# Reshaping a nanobody against the methyltransferase RlmH

RlmH, here from Bacillota, is an enzyme that methylates a pseudouridine in 23S ribosomal RNA. The nanobody's site on it was formed mainly by two helices and their adjoining loops, one stretch from the middle of the chain and the other near its C terminus.

Target sequence: MNITIIAVGTVKESFYAQAVEEYVKRLKPYAQVKIQEIAEEPRPDKAGEKLVERALEKEAERIRKVLPKGSCVVSLCVEAKQEDSLKFSRHLAEWAEEGGAQITFIIGGSDGLAPEIKALGKKVSFSPMTFPHTLMRVILLEQIYRGFRILHHEPYHK

Starting nanobody: EVQLVESGGGLVQPGGSLRLSCTTSTSLSDILSMGWYRQAPGKQRELVASIVSKSMTFYADSMKGRFTISRDNARNTVFLEMNNLTTEDTAVYYCNARVDEGGNILKDYWGQGTQVTVSS

The two are predicted to dock like this:
Amino acid sequence: MNITIIAVGTVKESFYAQAVEEYVKRLKPYAQVKIQEIAEEPRPDKAGEKLVERALEKEAERIRKVLPKGSCVVSLCVEAKQEDSLKFSRHLAEWAEEGGAQITFIIGGSDGLAPEIKALGKKVSFSPMTFPHTLMRVILLEQIYRGFRILHHEPYHK
Amino acid sequence: EVQLVESGGGLVQPGGSLRLSCTTSTSLSDILSMGWYRQAPGKQRELVASIVSKSMTFYADSMKGRFTISRDNARNTVFLEMNNLTTEDTAVYYCNARVDEGGNILKDYWGQGTQVTVSS
């Protein structure tokens, strides 16, 4: 099984990079995990709506270039229907079946994702809260790991 | 709330084969994952195999190539085909269902077990 995580932005803090590396190691018995970083398009802190939209379009072009063909595409979107860990684990199985054992997760940058990227496939939310994209990578990897532990009948989810 | 009934156990000679069945009281589509466990005398219960769908199955490393898990959704039944059995496979085999009870609560349901004895 192959899981690709396309994430906009760079992990700069070593503790986040170490956490990501640890989860990728834990996931080896279940899946090959590949993380594809996409450069965030620069914009002023108080950029107007049109500048943000243009930046998101450029990021969308970069995402499309690395998007695996034939995979089940899933975007993390705060506005999507929220899922608990058990619903997410069920979806992991269904998405793998739909994508021929290939799932691609997409995590947006500071302004989220362009609408055309959200429209590529499924959308999921873990929380109505806002998290930095670096922490969201760790949260996603944790939920994927938890999902496989649930599906494999292994202790982890109590 | 979910009832599981195992069958197909028995006495078999080394090198022989058995097919275990587990029938559930609910649709397999309402169950997150089905599993087969075994417990030999004096040992802890261990996972043998689990199945989520026809294309998503998992096996304990020691079971590779000898055991096959499968399911029949129309009959609410999960199977374990066991081949090239040895005396080390002698155990009580248990069916398990993992169910989403709501509120992020995962519950395990167990069958009563079926004895498999491999002896010459």

All structures and outcomes described here were computed predictions, and none was measured in an experiment. Residues are numbered sequentially along each chain, without an antibody numbering scheme.

In the starting model, binder residues including S33, Y37, N96 and R98 surrounded target H153, while binder V52 and F58 rested against target L151. The binder's CDR1 loop reached target R90, and its CDR3 loop lay along target D84 to K87. Each variant was made from, and compared with, the best design so far, called the current lead.

## Variant 1: D to A at position 100

Swapping D to A at position 100, in CDR3, was expected to give a weaker binder. Alanine still touched target L86 but could not keep the aspartate's salt bridge with target K87. Losing that attraction probably outweighed any relief from removing a negative charge near target D84. The starting design remained the current lead.

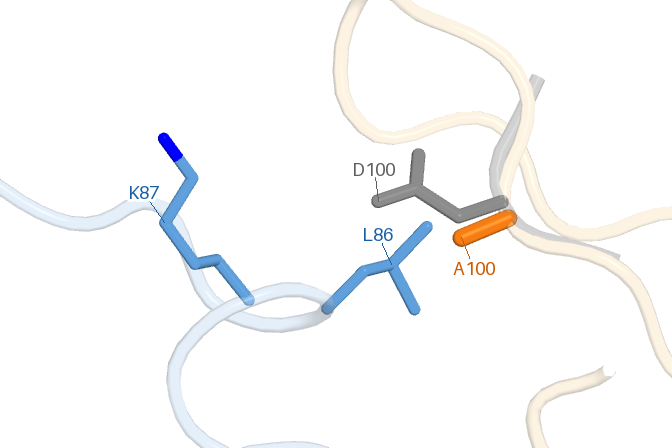
D to A at position 100 beside target L86 and K87, with the old side chain gray, the new one orange and target residues blue. Each close-up shows one of several predicted models, with close polar atoms joined by dashes; only those that persist from model to model count as bonds in the text.

## Variant 2: L to W at position 32, S to N at position 55

With L to W at position 32 in CDR1 and S to N at position 55 in CDR2, the nanobody was expected to bind about as well as before. Tryptophan kept the contacts with target R90 and I150, reached S89 and hydrogen-bonded to the L86 backbone. Its binder neighbor S33, however, lost hydrogen bonds to target L151 and H153, so gains and losses may have cancelled. Position 55 only grazed target E97 in either form. Neither swap was kept.

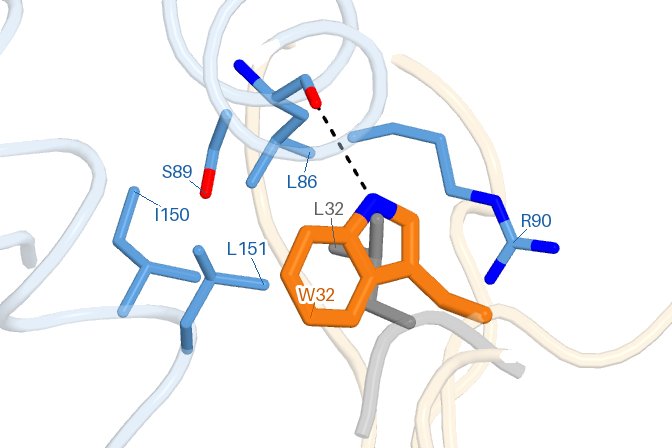
L to W at position 32, with target L86, S89, R90, I150 and L151.

## Variant 3: D to E at position 100

A weaker binder was predicted for D to E at position 100. Glutamate carries the same charge on a longer arm, and it paired with target R90 instead of K87. Elsewhere, binder S33, L47 and S50 lost their packing against target H153. Together with the alanine result, this suggested that the placement of the charge mattered. Aspartate stayed.

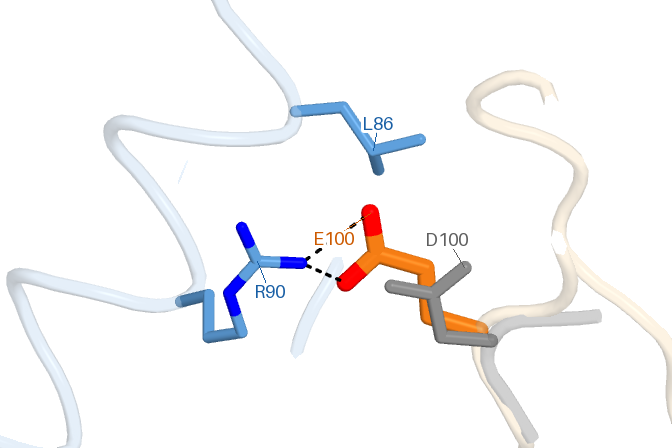
D to E at position 100 near target L86 and R90, with the old binder laid onto the new pose.

## Variant 4: R to Y at position 98, N to D at position 104

The variant combining R to Y at position 98 and N to D at position 104, both in CDR3, was expected to be a stronger binder. Tyrosine gave up arginine's hydrogen bond to the target I150 backbone but stayed against target H153, whose ring is a plausible partner for an aromatic side chain. Binder D104 touched target L86, lacked the asparagine's hydrogen bonds and sat near the like-charged target D84.

The pose shifted, bringing binder S50 against target H152 and binder L47 against target E154. The contacts did not clearly explain the gain, and neither swap could be credited alone. Both entered the current lead.

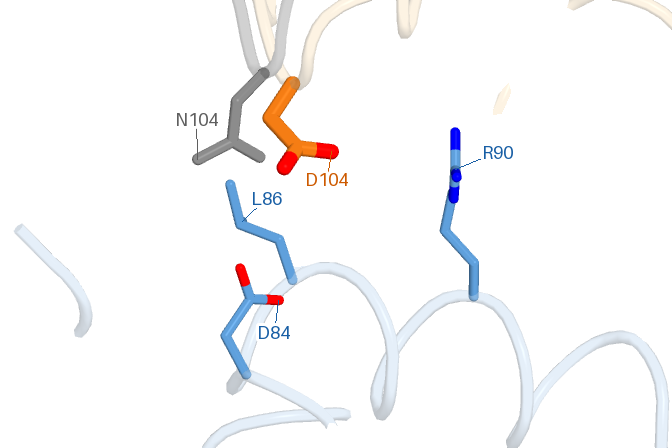
N to D at position 104 near target D84, L86 and R90, with the old binder superimposed on the new pose.

## Variant 5: S to N at position 50, I to M at position 51, S to R at position 55

Changing CDR2 by S to N at position 50, I to M at position 51 and S to R at position 55 was expected to make a much weaker binder. In the current lead, S50 had hydrogen-bonded to target H152, I51 had skimmed the same histidine, and S55 had touched target A101. The variant could not be placed reliably on the target, so its contacts were unknown. Crowding by the larger side chains was one possibility, and all were discarded.

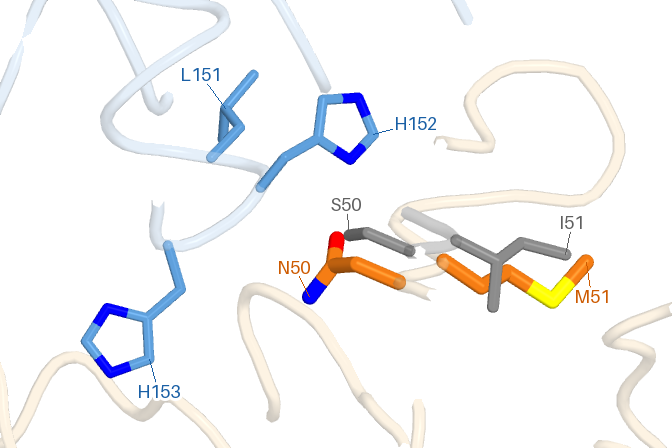
S to N at position 50 and I to M at position 51, with target L151, H152 and H153.

## Variant 6: Y to T at position 98

On its own, Y to T at position 98 was predicted to weaken binding greatly. Tyrosine had lain against target H153, whereas the threonine variant yielded no trustworthy arrangement of the complex. Both arginine and tyrosine offer long side chains with flat ends, and the short, branched threonine probably could not cover the histidine as they did. The current lead kept Y98.

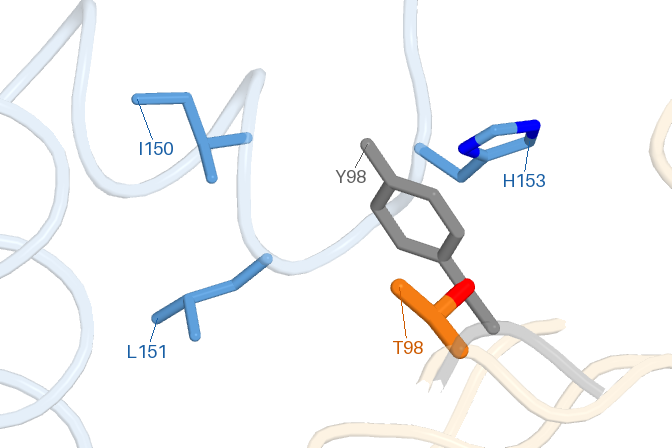
Y to T at position 98, with target I150, L151 and H153.

## Variant 7: V to A at position 52

The nanobody carrying V to A at position 52, in CDR2, was expected to be a stronger binder. Alanine still met target L151, and the pose shifted. Binder L32 moved from target L151 onto L86 and R90, and binder S33 gained a hydrogen bond to the target I150 backbone, although binder S50 lost its bond to target H152. The smaller side chain may have let the surfaces settle together more comfortably. This variant became the current lead.

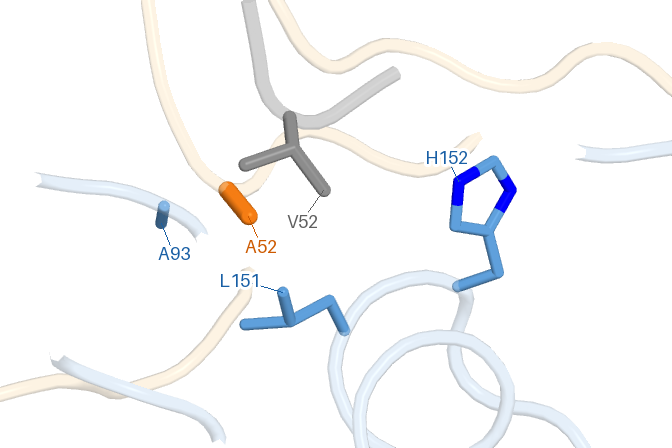
V to A at position 52, with target A93, L151 and H152.

## Variant 8: T to I at position 57, I to V at position 105

Predicted binding was essentially unchanged by T to I at position 57 in CDR2 and I to V at position 105 in CDR3. Before and after, position 57 made no lasting target contact and position 105 only brushed target L86. Their peripheral placement probably explained the tolerance, though binder S33 did lose its bond to target I150. The swaps were not carried forward.

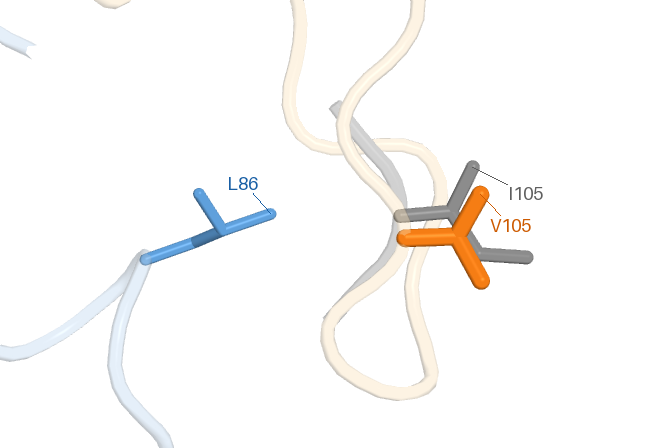
I to V at position 105 beside target L86.

## Variant 9: I to F at position 31, N to R at position 96

A much weaker binder was expected from I to F at position 31 in CDR1 with N to R at position 96 in CDR3. Asparagine had both packed against and hydrogen-bonded to target H153, but arginine scarcely met H152 or H153, and the pose shifted. Position 31 lost only a glancing contact with target R90. A poor fit of the long arginine seemed the likelier cause, though the pairing left this unproven. The current lead was unchanged.

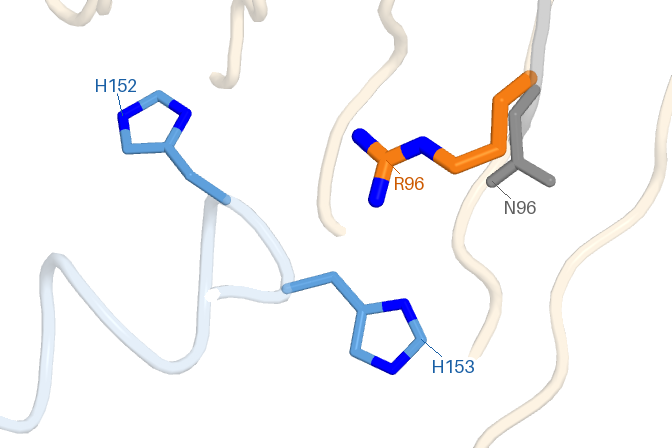
N to R at position 96 near target H152 and H153, with the old binder laid onto the new pose.

## Variant 10: G to A at position 35, S to G at position 53, F to G at position 58

Together, G to A at position 35 in CDR1, S to G at position 53 and F to G at position 58, both in CDR2, were expected to give a stronger binder. Alanine's methyl group rested against target H153, which glycine had hardly reached. Position 53 stayed marginal, while its binder neighbor K54 gained contact with target E97. Removing the ring at position 58 gave up most of its contact with target H152.

A snugger fit around target H153 or a more adaptable CDR2 backbone might have repaid that loss, but no variant separated these effects. All three swaps joined the current lead.

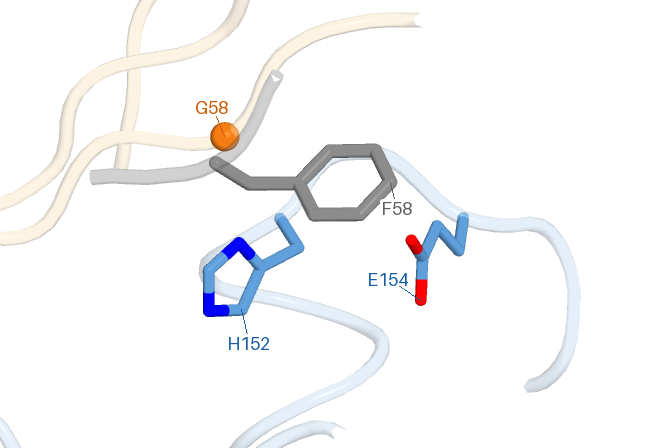
F to G at position 58, with target H152 and E154.

## Variant 11: S to V at position 33, S to P at position 50

The pairing of S to V at position 33 in CDR1 and S to P at position 50 in CDR2 was expected to be a weaker binder. Valine touched target L151 and H153 but, lacking a hydroxyl, lost serine's hydrogen bonds to H153 and the I150 backbone. Proline maintained contact with target H152. Either the missing bonds or proline's constraint on the backbone could have been responsible, and both serines stayed.

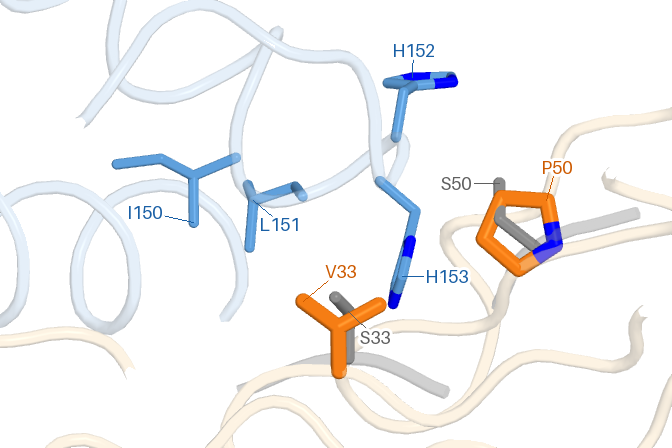
S to V at position 33 and S to P at position 50, with target I150, L151, H152 and H153.

## Variant 12: S to E at position 33, S to I at position 50

With S to E at position 33 and S to I at position 50, the nanobody was expected to be a far weaker binder. It adopted a different pose. Where the serines had faced target I150 to H153, glutamate now touched target L51 and formed a salt bridge with target R54, and isoleucine met target R43 and P44. These new contacts probably reflected a failure to fit the original site. The variant was dropped.

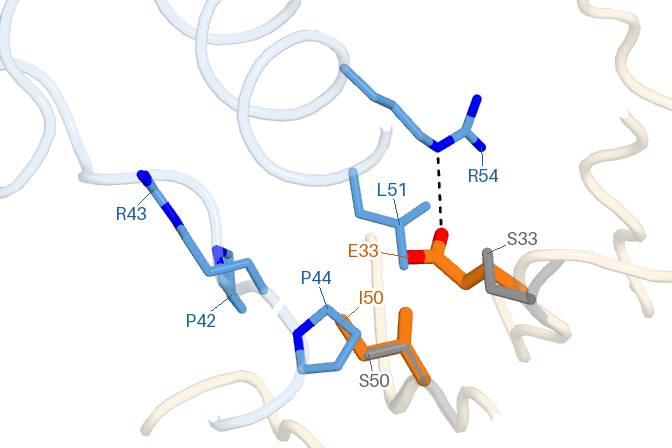
S to E at position 33 and S to I at position 50 near target P42, R43, P44, L51 and R54, with the old binder superimposed on the new pose.

## Variant 13: A to I at position 52, N to D at position 96, I to Y at position 105

Predicted binding fell sharply with A to I at position 52, N to D at position 96 and I to Y at position 105. Binder I52 touched target H152 as well as L151, but binder S50 lost target H152, and binder M56 lost target F148 and L151. Bulk at position 52 may have held its neighbors away, consistent with the earlier advantage of alanine over valine. Aspartate kept asparagine's contacts with target H153, though its charge could have been costly to bury, and position 105 remained peripheral. None was retained.

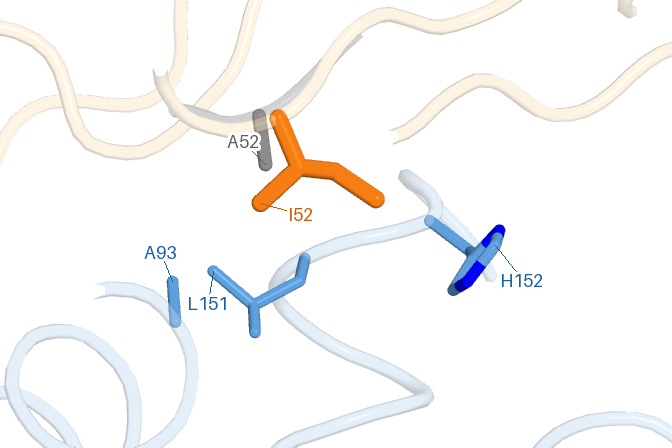
A to I at position 52, with target A93, L151 and H152.

## Variant 14: L to F at position 32, S to H at position 33

The CDR1 swaps L to F at position 32 and S to H at position 33 were expected to produce a much weaker binder. Leucine had lain against target L86 and R90, and serine had bonded to target I150 and H153. No dependable pose emerged for the variant. Because position 32 had tolerated tryptophan in an earlier lead, the histidine was the more plausible culprit. The current lead stood.

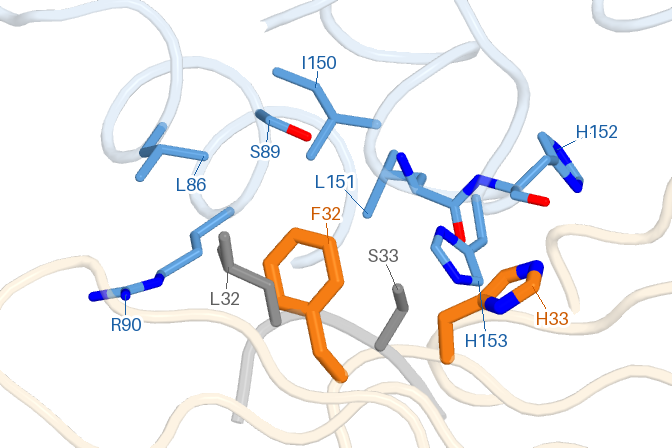
L to F at position 32 and S to H at position 33, with target L86, S89, R90 and I150 to H153.

## Variant 15: S to V at position 29, S to L at position 50, Y to P at position 98

A far weaker binder was predicted for S to V at position 29 in CDR1, S to L at position 50 and Y to P at position 98. Position 29 lost its backbone hydrogen bond to target R90. Leucine spread from target H152 onto H153, while binder N96 lost its packing there. Proline touched target H153 but, unlike tyrosine, missed target I150. This fitted a need for reach at position 98, although any of the swaps could have contributed. All were set aside.

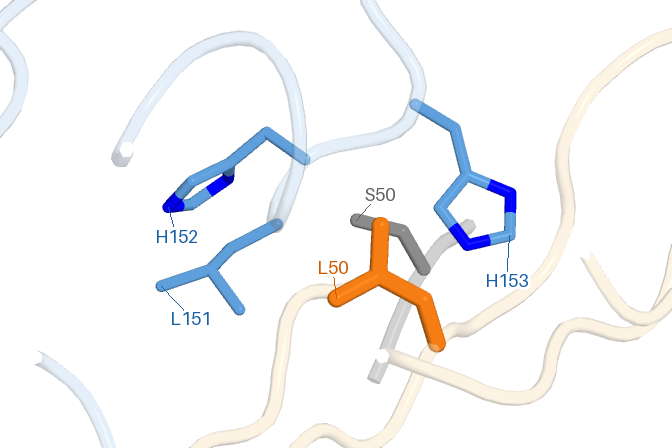
S to L at position 50, with target L151, H152 and H153.

## Variant 16: N to L at position 96

The variant with N to L at position 96 alone was expected to be a much weaker binder. Leucine, close to asparagine in size, still lay against target H153 but could not hydrogen-bond through its side chain. Nearby bonds rearranged: binder S29 lost target R90, and binder S33 exchanged target I150 and H153 for the L151 backbone. New bonds from binder Y37 and S50 evidently did not compensate. The site appeared to need a polar partner here, and N96 stayed.

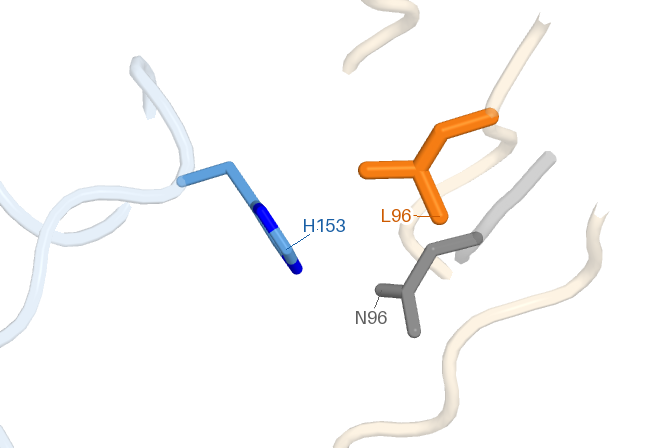
N to L at position 96 beside target H153.

## The final design

The best design was variant 10, expected to be a much stronger binder than the start, with a confidently predicted interface. It carried G to A at position 35, V to A at position 52, S to G at position 53, F to G at position 58, R to Y at position 98 and N to D at position 104.

Final sequence: EVQLVESGGGLVQPGGSLRLSCTTSTSLSDILSMAWYRQAPGKQRELVASIAGKSMTGYADSMKGRFTISRDNARNTVFLEMNNLTTEDTAVYYCNAYVDEGGDILKDYWGQGTQVTVSS

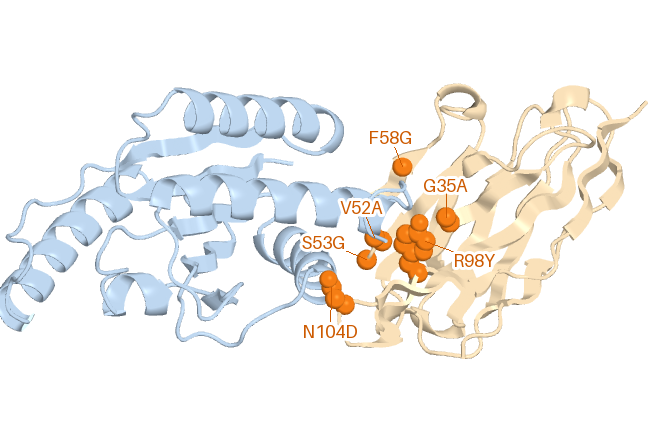
The final complex, with the target pale blue, the binder pale orange and side chains that differ from the start as orange spheres.

## What this target wants from a binder

The predictions favored a close, partly polar pocket around target H153. On the binder, this meant a neutral amide at position 96, a small hydroxyl at position 33 and an aromatic ring at position 98, with A35 adding contact. Facing target L151 and H152, they favored small side chains, alanine at position 52 and serine at position 50. Single swaps supported the choices at positions 52, 96 and 98, while positions 33, 35 and 50 changed only in combination.

Around this core, binder L32, M56 and L106 supplied nonpolar packing, and the backbones of binder S29 and K54 bonded to target R90 and E97. In the final model, binder D104 hydrogen-bonded along target D84 to L86. Aspartate was preferred at binder position 100 in the starting design, although its salt bridge was absent from the final model.

The predictions argued against bulk at binder positions 33, 50 and 52, a nonpolar or charged residue at position 96, and a short side chain at position 98. Overall, they favored side chains that left room for the target's I150 to H153 stretch while meeting its need for hydrogen bonds.